Side-chain changes in a nanobody directed at a DUF3791 domain

A helical tyrosine with acidic neighbours marks the binding site on the target, a DUF3791 domain-containing protein from Bacteroidales. The binder is a nanobody. All structures and binding outcomes described here come from computation, and none has been measured.

Target sequence: MNFEQLCFTTFCVGSLADALKMSAGKVYGMLRSSGILTEYLLPGYEVLHTFSKEYIVDDLISYMKEKGVLE

Starting nanobody: QVQLQESGGGLVQPGGSLRLSCAASGFAFSNRGMSWVRQAPGEGREWVSTIRGSDGKTYYADSVKGRFTIARDNVKNTLYLLMDSLKSDDTAVYYCARGVHTPESILYWGQGTQVTVSS

Backbone model:
């Protein structure tokens, strides 16, 4: 994980934690255990970091539900 | 196999309008999230707009809000981008993409259509 990927991951975790009213640690754990972090966020950084905050948060929530780690 | 084919690009003056089309086949279009992404010369790819599959909610990059409209026609399996008030900064190759949550979806886009905005 390079510096830009780390910053983007931290931004996504923080934004999700606020939206879901969960701790950042719990959100990070959910993203890692579902494979979203390692298989989507990190490999897709080039395009995903250009998403608006509103869209990336909605996209990740939808994906977390698809993976079964949410609702 | 998934096929996405963009069309409708061209040369326009600043302030002009264009409608881009993306013909989709090889997947169940009507419930699928779809996006537009663009790439200007010498730049990385930049997300433009998305229409969500589940409920049709639309999202726009700040640079295009109020000027661009994303739409879909589930009968024709076609995604549209209606571009108004075009600026020179909008010059790019525009790609449609299947906006699902997997690395494969980020990699599936069409051949692109060139939009050139110049005086």
């Amino acid at each position: 994980m390079n510096f830009e990927q780390l910053c983007f991951t931290t931004f996504c975790v923080g934004s999700l934690a606020d939206a879901l009213k969960m701790s950042a640690g719990k959100v990070y754990g959910m993203l890692r255990s579902s494979g979203i972090l390692t298989e989507y966020l990190l490999p897709g950084y080039e395009v995903l970091h250009t998403f608006s905050k509103e869209y990336i948060v909605d996209d990740l929530i939808s994906y977390m539900k698809e993976k079964g780690v949410l609702e | 196999q998934v096929q996405l084919q963009e069309s409708g690009g061209g040369l326009v003056q600043p302030g002009g309008s264009l409608r881009l089309s993306c013909a989709a086949s090889g997947f169940a279009f009507s419930n699928r999230g779809m996006s537009w992404v663009r790439q200007a010369p010498g730049e990385g790819r930049e997300w433009v707009s998305t229409i969500r599959g589940s409920d049709g909610k639309t999202y726009y990059a700040d640079s295009v809000k109020g000027r661009f409209t994303i739409a879909r026609d589930n009968v024709k399996n076609t995604l549209y981008l209606l571009m108004d008030s075009l600026k020179s900064d909008d010059t790019a190759v525009y790609y449609c993409a299947r906006g699902v949550h997997t690395p494969e979806s980020i990699l599936y886009w069409g051949q692109g259509t060139q939009v050139t905005v110049s005086s």

Residues are numbered sequentially along each chain, not by an antibody scheme. The target's tyrosine is Tyr55, and at the start it meets binder Trp47, Thr50 and Tyr59. Nearby, binder Arg52 pairs with target Asp58, and binder Lys57 with both Glu54 and Asp58. From CDR3, His101 reaches target Asp59, Ser62 and Tyr63, while Ile106 rests on target Tyr40 and Leu48. Each mutant is compared with its parent, the best design up to that point.

1. L107F moves predicted binding sharply upward. Leu107, in the binder's CDR3, has no lasting contact with the target, whereas phenylalanine lies against target Val47 and Phe51. The larger, flat side chain probably reaches a hydrophobic patch that leucine leaves uncovered. This mutant becomes the parent.

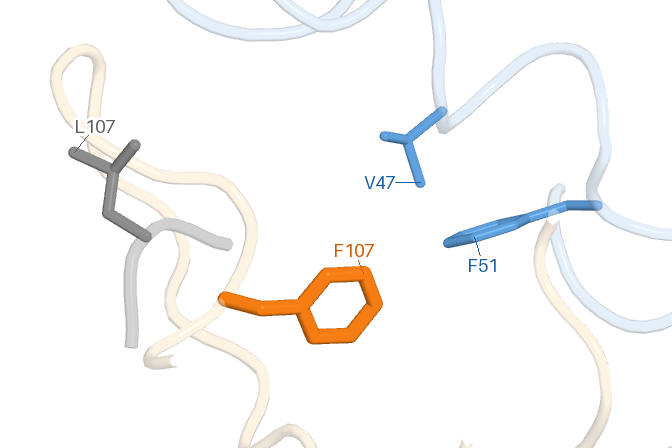
L107F beside target Val47 and Phe51, with the old binder laid onto the new pose, the old side chain in gray, the new in orange and target residues in blue. The close-ups each come from a single predicted structure, whose polar contacts are dashed; the text follows the consensus of the predictions, so the two can differ.

2. S35T likely gives a poorer binder than the parent, by the prediction. Ser35 in CDR1 grazes target Tyr55, and threonine keeps no steady contact there. The added methyl group may be awkward to accommodate, but so faint a contact explains little. Ser35 stays.

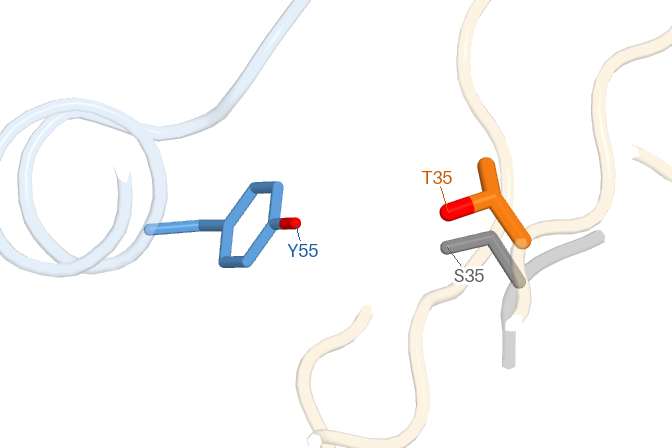
S35T in the binder, shown with target Tyr55.

3. If Y59R and I106V are introduced together, the computed verdict is severe impairment. In the parent, Tyr59 of CDR2 lies across target Glu54, Tyr55 and Asp58 and hydrogen-bonds to Asp58, while Ile106 of CDR3 touches target Tyr40 and Leu48. The mutant cannot be placed reliably on the target. Losing the ring or shortening the aliphatic side chain could each cost packing, and the pair does not separate these effects. Neither change is kept.

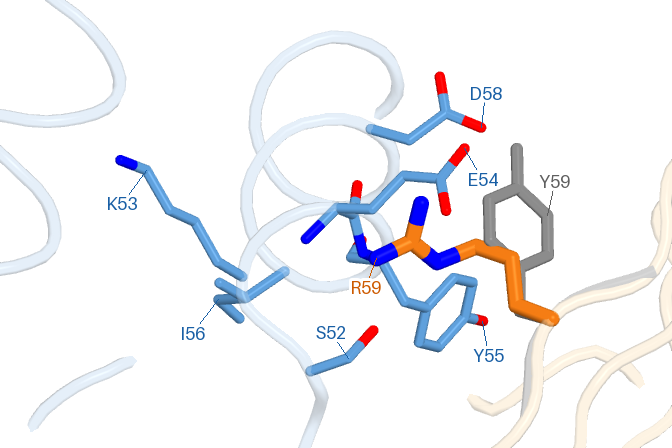
Y59R laid onto the parent's pose, with the target stretch from Ser52 to Ile56 and Asp58.

4. Assuming the binder acquires T50S, the complex is expected to be less stable. Both threonine and serine at this CDR2 position touch target Tyr55. Serine keeps the hydroxyl but lacks the methyl group, so it plausibly fits less snugly against the ring. The parent keeps threonine.

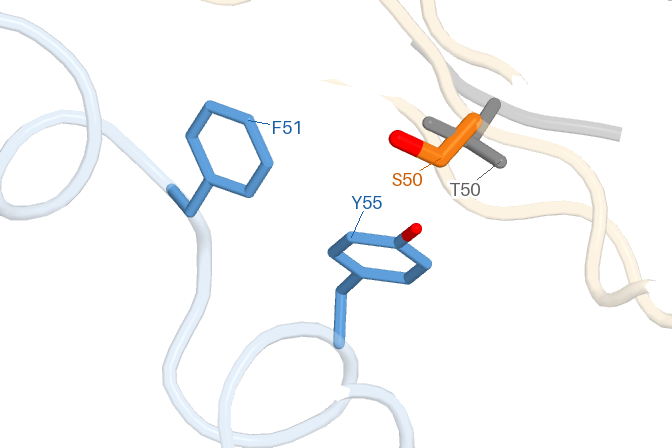
T50S in the binder, next to target Phe51 and Tyr55.

5. Relative to the parent, T50M with T102W makes a much poorer binder in the model. Binder Thr50 sits against target Tyr55, and Thr102 in CDR3 only brushes target Glu39 and Tyr63. With both enlarged, no trustworthy bound arrangement emerges. Crowding is a reasonable guess, though it cannot be assigned to either position. The pair is discarded.

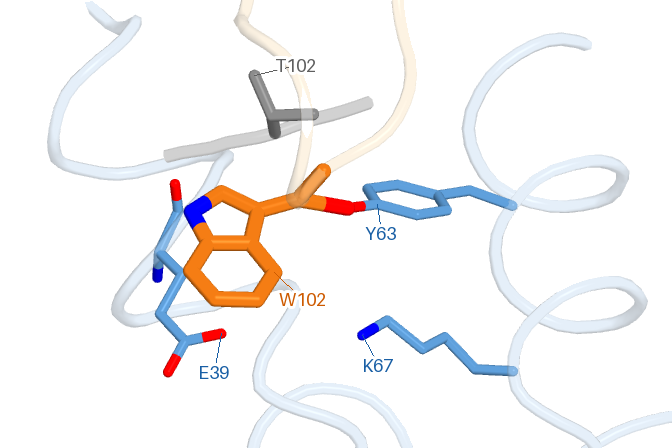
T102W with target Glu39, Tyr63 and Lys67.

6. For P103R, the direction of predicted binding is downward. Pro103 in CDR3 lightly touches target Glu39. Arginine forms no lasting contact despite its complementary charge, and elsewhere binder Tyr59 loses its packing against target Asp58. Proline restricts the backbone, so its value may lie in shaping the loop. It is retained.

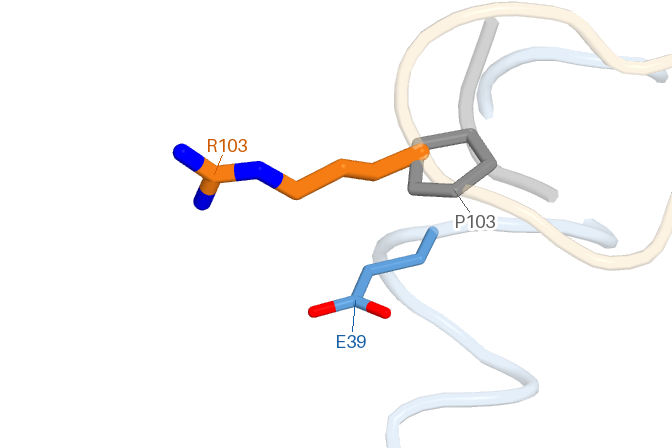
P103R in the binder, shown with target Glu39.

7. P103L is predicted to bind less well than the parent. Leucine skims target Glu39 and Tyr40, where proline skims only Glu39. The contacts alone do not account for the decline, but a loss with both a charged and a hydrophobic replacement fits a conformational role for proline. The parent is unchanged.

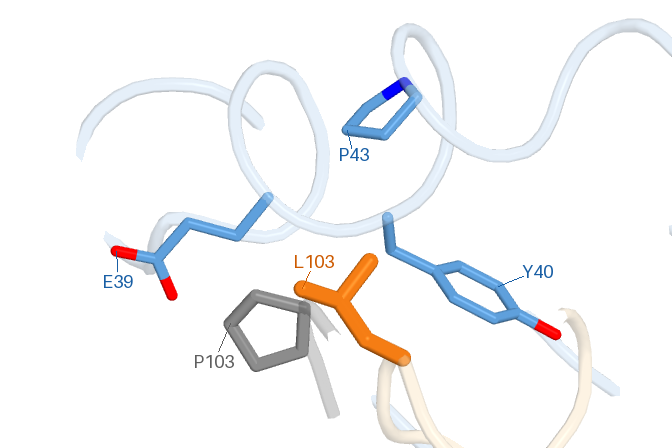
P103L near target Glu39, Tyr40 and Pro43.

8. If H101R is introduced, the modelled verdict is essentially no change. In this parent, His101 of CDR3 rests on target Tyr40 and Tyr63, hydrogen-bonds to Asp59 and Glu66, and has a backbone hydrogen bond with Tyr63. Arginine keeps the packing and forms salt bridges with the same acids, but lacks the backbone bond. Binder Ile106 gains contact with target Pro43, while binder Trp47 loses target Tyr55. Gains and losses appear to cancel, and histidine stays.

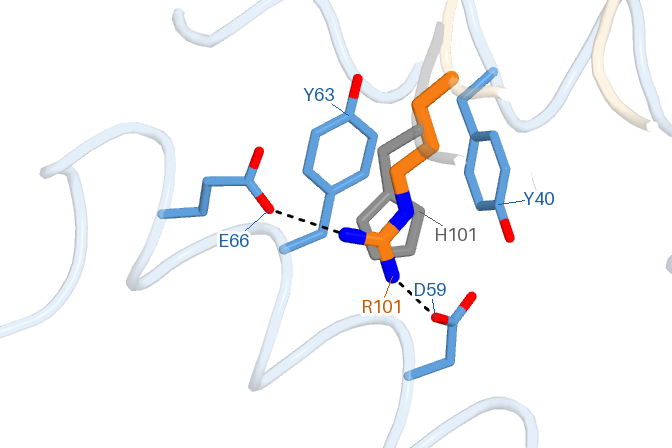
H101R among target Tyr40, Asp59, Tyr63 and Glu66.

9. Assuming the binder acquires both H101R and F107Q, the complex is predicted to be far less stable. The model finds no dependable placement for this mutant. Since H101R alone is about neutral in the same parent, suspicion falls on F107Q, which puts a polar amide in place of the ring covering target Val47 and Phe51. Neither change is carried forward.

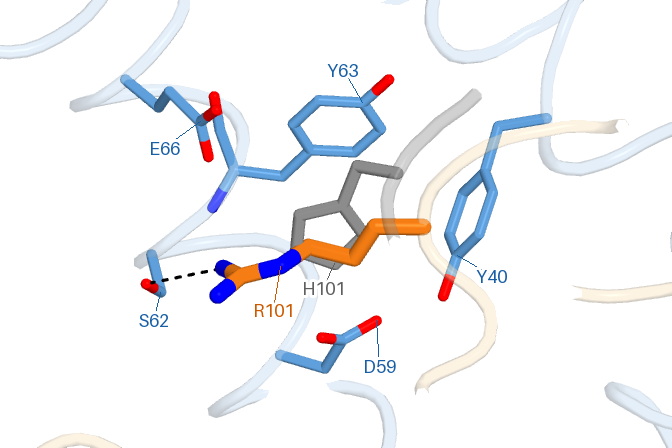
H101R in the double mutant, with target Tyr40, Asp59, Ser62, Tyr63 and Glu66.

10. Relative to the parent, G33D makes a better predicted binder. Gly33 in CDR1 has no steady contact, whereas aspartate hydrogen-bonds to target Tyr55. It also comes close to the like charge of target Asp59. A carboxylate is a good acceptor for a tyrosine hydroxyl, and that benefit apparently outweighs the repulsion. This mutant becomes the parent.

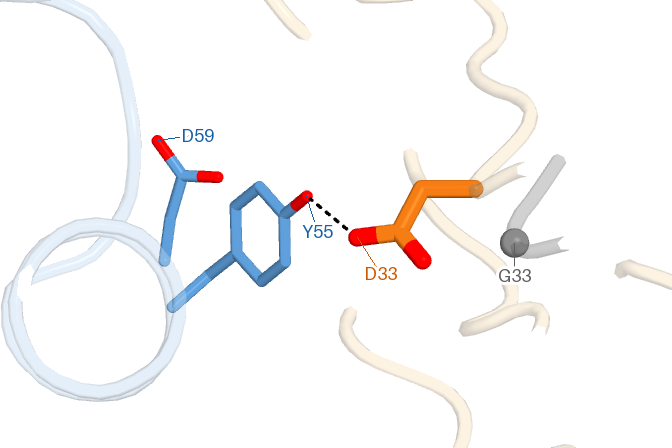
G33D beside target Tyr55 and Asp59.

11. Y59N sends computed binding steeply downward. Binder Tyr59 supplies a broad surface against target Glu54, Tyr55 and Asp58, as well as a hydrogen bond to Asp58. With asparagine, the bound arrangement becomes uncertain. An amide can form hydrogen bonds, but this one is probably too short and too small to stand in for the phenol ring. Tyrosine stays.

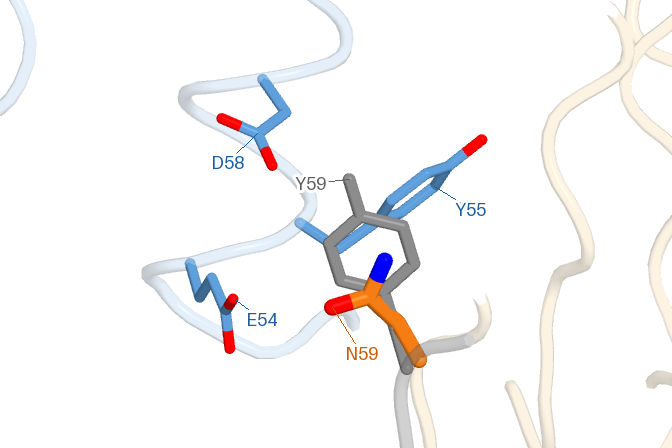
Y59N with target Glu54, Tyr55 and Asp58.

12. G99L is expected to give a better binder than the parent. Gly99 in CDR3 makes no persistent contact, while leucine settles against target Tyr40 and Tyr55. Binder His101 also gains packing against target Glu66, and binder Ile106 loses touch with target Gly44. Leucine probably fills open space beside the aromatic rings and buries nonpolar surface. The change joins the parent.

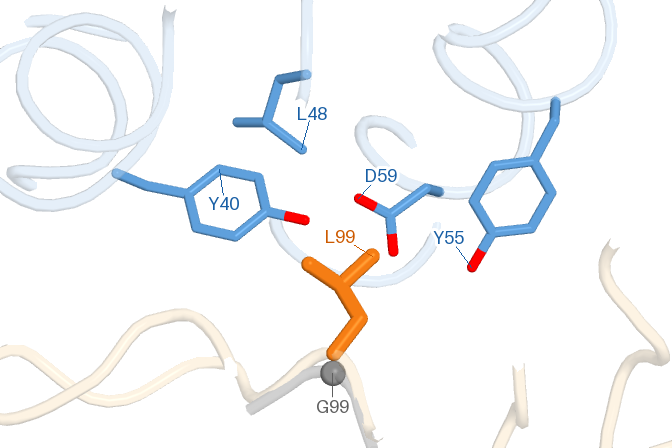
G99L among target Tyr40, Leu48, Tyr55 and Asp59.

13. If L99I is introduced, predicted binding stays about the same. Isoleucine preserves the contacts with target Tyr40 and Tyr55 and also reaches Phe51. The space seems to accept either branching pattern of an aliphatic side chain this size, and the added contact brings no evident advantage. Leucine remains in the parent.

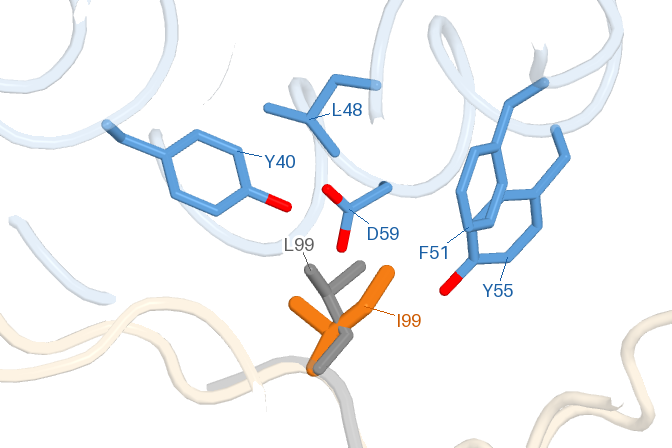
L99I with target Tyr40, Leu48, Phe51, Tyr55 and Asp59.

14. Assuming the binder acquires Y59V, the modelled complex is less stable. Valine holds none of tyrosine's contacts with target Glu54, Tyr55 and Asp58, and binder Lys57 loses its salt bridge to Asp58. The close approach of binder Asp33 to target Asp59 also disappears, but any relief is insufficient. Hydrophobic character without the ring's reach seems inadequate here, and the change is dropped.

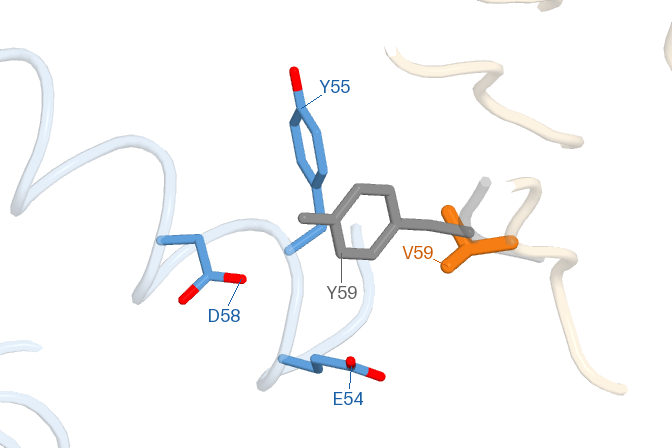
Y59V near target Glu54, Tyr55 and Asp58.

15. Relative to the parent, V100S with T102D makes a better binder in the prediction. Both positions lie in CDR3 at the margin of the interface. Serine, like valine, only grazes target Tyr40. Aspartate keeps threonine's faint contact with target Tyr63 but not the one with Glu39. These contacts do not explain the gain, and neither change can be credited alone. Both enter the parent.

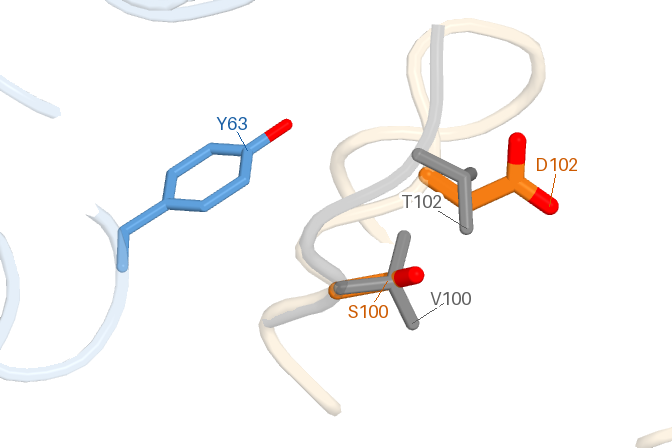
T102D and V100S, shown with target Tyr63.

16. For H101R in the present parent, the predicted direction of binding is downward. Arginine forms salt bridges with target Asp59 and Glu66, bonds to the backbone of Asp59, and keeps the contacts with Tyr40 and Tyr63. However, it lacks histidine's packing against Glu66, and binder Leu99 loses contact with target Tyr55. The same change is neutral in mutant 8, which has glycine at position 99, so arginine may disturb packing acquired since then. Histidine stays.

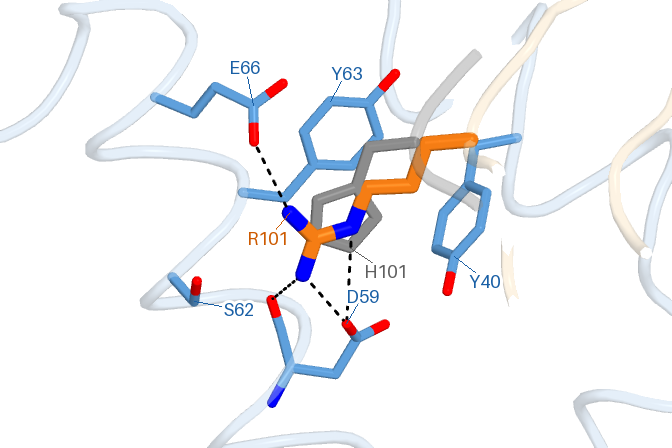
H101R beside target Tyr40, Asp59, Ser62, Tyr63 and Glu66.

17. Y59R on its own is computed to give a far poorer binder than the parent. Arginine still lies against target Glu54 and Tyr55 and forms a salt bridge with Asp58, but binder Lys57 loses its bridges to Glu54 and Asp58. The new charge seems to compete for acids that already have partners, while the aromatic surface is forfeited. Tyrosine is retained.

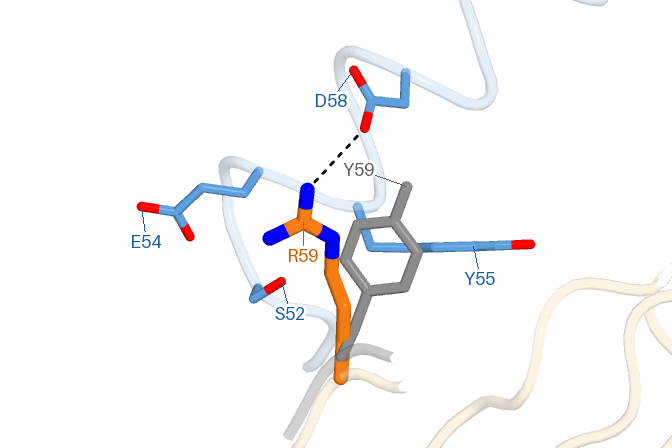
Y59R with target Ser52, Glu54, Tyr55 and Asp58.

18. If T50N is introduced into the binder, the expected verdict is impairment. Asparagine touches target Tyr55 just as threonine does, so no lost partner explains the result. Taken with T50S, it suggests that threonine's compact, methyl-bearing shape suits the ring better than a more polar side chain. The parent stands.

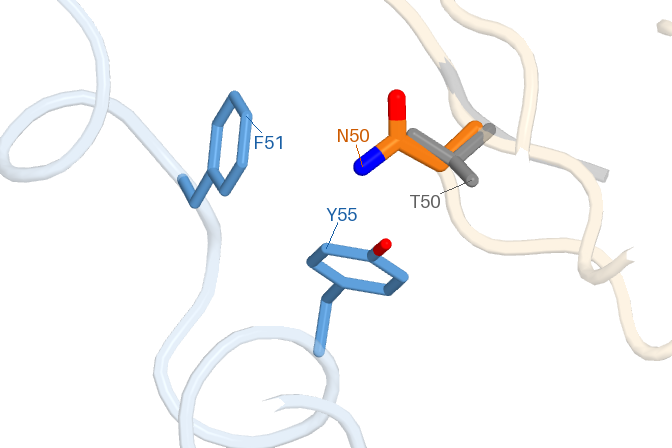
T50N in the binder, beside target Phe51 and Tyr55.

19. Assuming the binder acquires H101N, the complex is predicted to be much less stable. Asparagine retains the contacts with target Tyr63 and the hydrogen bond to Glu66, but gives up the bond to Asp59 and the packing against Tyr40 and Glu66. A new contact between binder Ile106 and target Gly44 does not compensate. The smaller amide probably cannot span this site as the imidazole ring does. Histidine is kept.

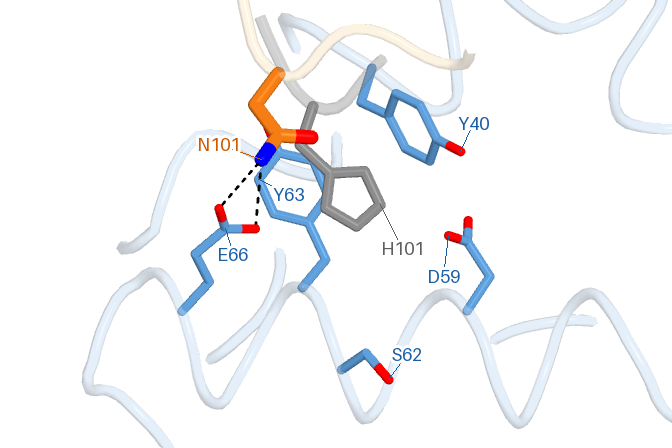
H101N among target Tyr40, Asp59, Ser62, Tyr63 and Glu66.

The best design overall is mutant 15, which carries G33D, G99L, V100S, T102D and L107F. It is predicted to bind far better than the starting nanobody, and its interface is modelled with confidence.

Final nanobody: QVQLQESGGGLVQPGGSLRLSCAASGFAFSNRDMSWVRQAPGEGREWVSTIRGSDGKTYYADSVKGRFTIARDNVKNTLYLLMDSLKSDDTAVYYCARLSHDPESIFYWGQGTQVTVSS

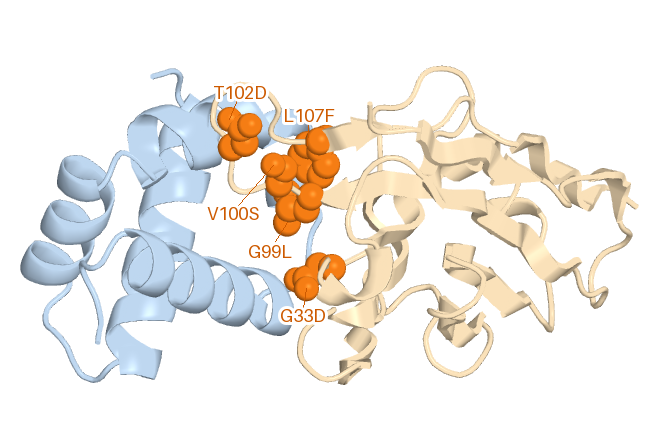
The whole final complex, with the target in pale blue, the binder in pale orange and the side chains that differ from the start as orange spheres.

The predictions favor a binder that covers the target's aromatic and aliphatic surface closely. Phenylalanine at binder position 107 gives the largest predicted step and, in the final complex, lies on target Val47, Leu48 and Phe51. Framework Trp47 and Trp109 share that patch, and binder Ile106 rests on target Tyr40 and Pro43. Leucine or isoleucine at position 99 spans target Tyr40 and Tyr55. Around Tyr55, the favored binder residues are threonine at 50, a hydrogen-bonding aspartate at 33 and serine at 35.

Toward the target's acids, the predictions favor rings that both pack and hydrogen-bond: binder Tyr59 at target Asp58, and binder His101 at target Asp59 and Glu66. Binder Arg52 and Lys57 supply the salt bridges. At the edge of the interface, Pro103 is preferred, along with Ser100 and Asp102 taken as a pair. The changes to avoid are replacing the rings at positions 59, 101 and 107 with smaller side chains, and adding arginine merely because the target is acidic, which brings no predicted gain at 59, 101 or 103.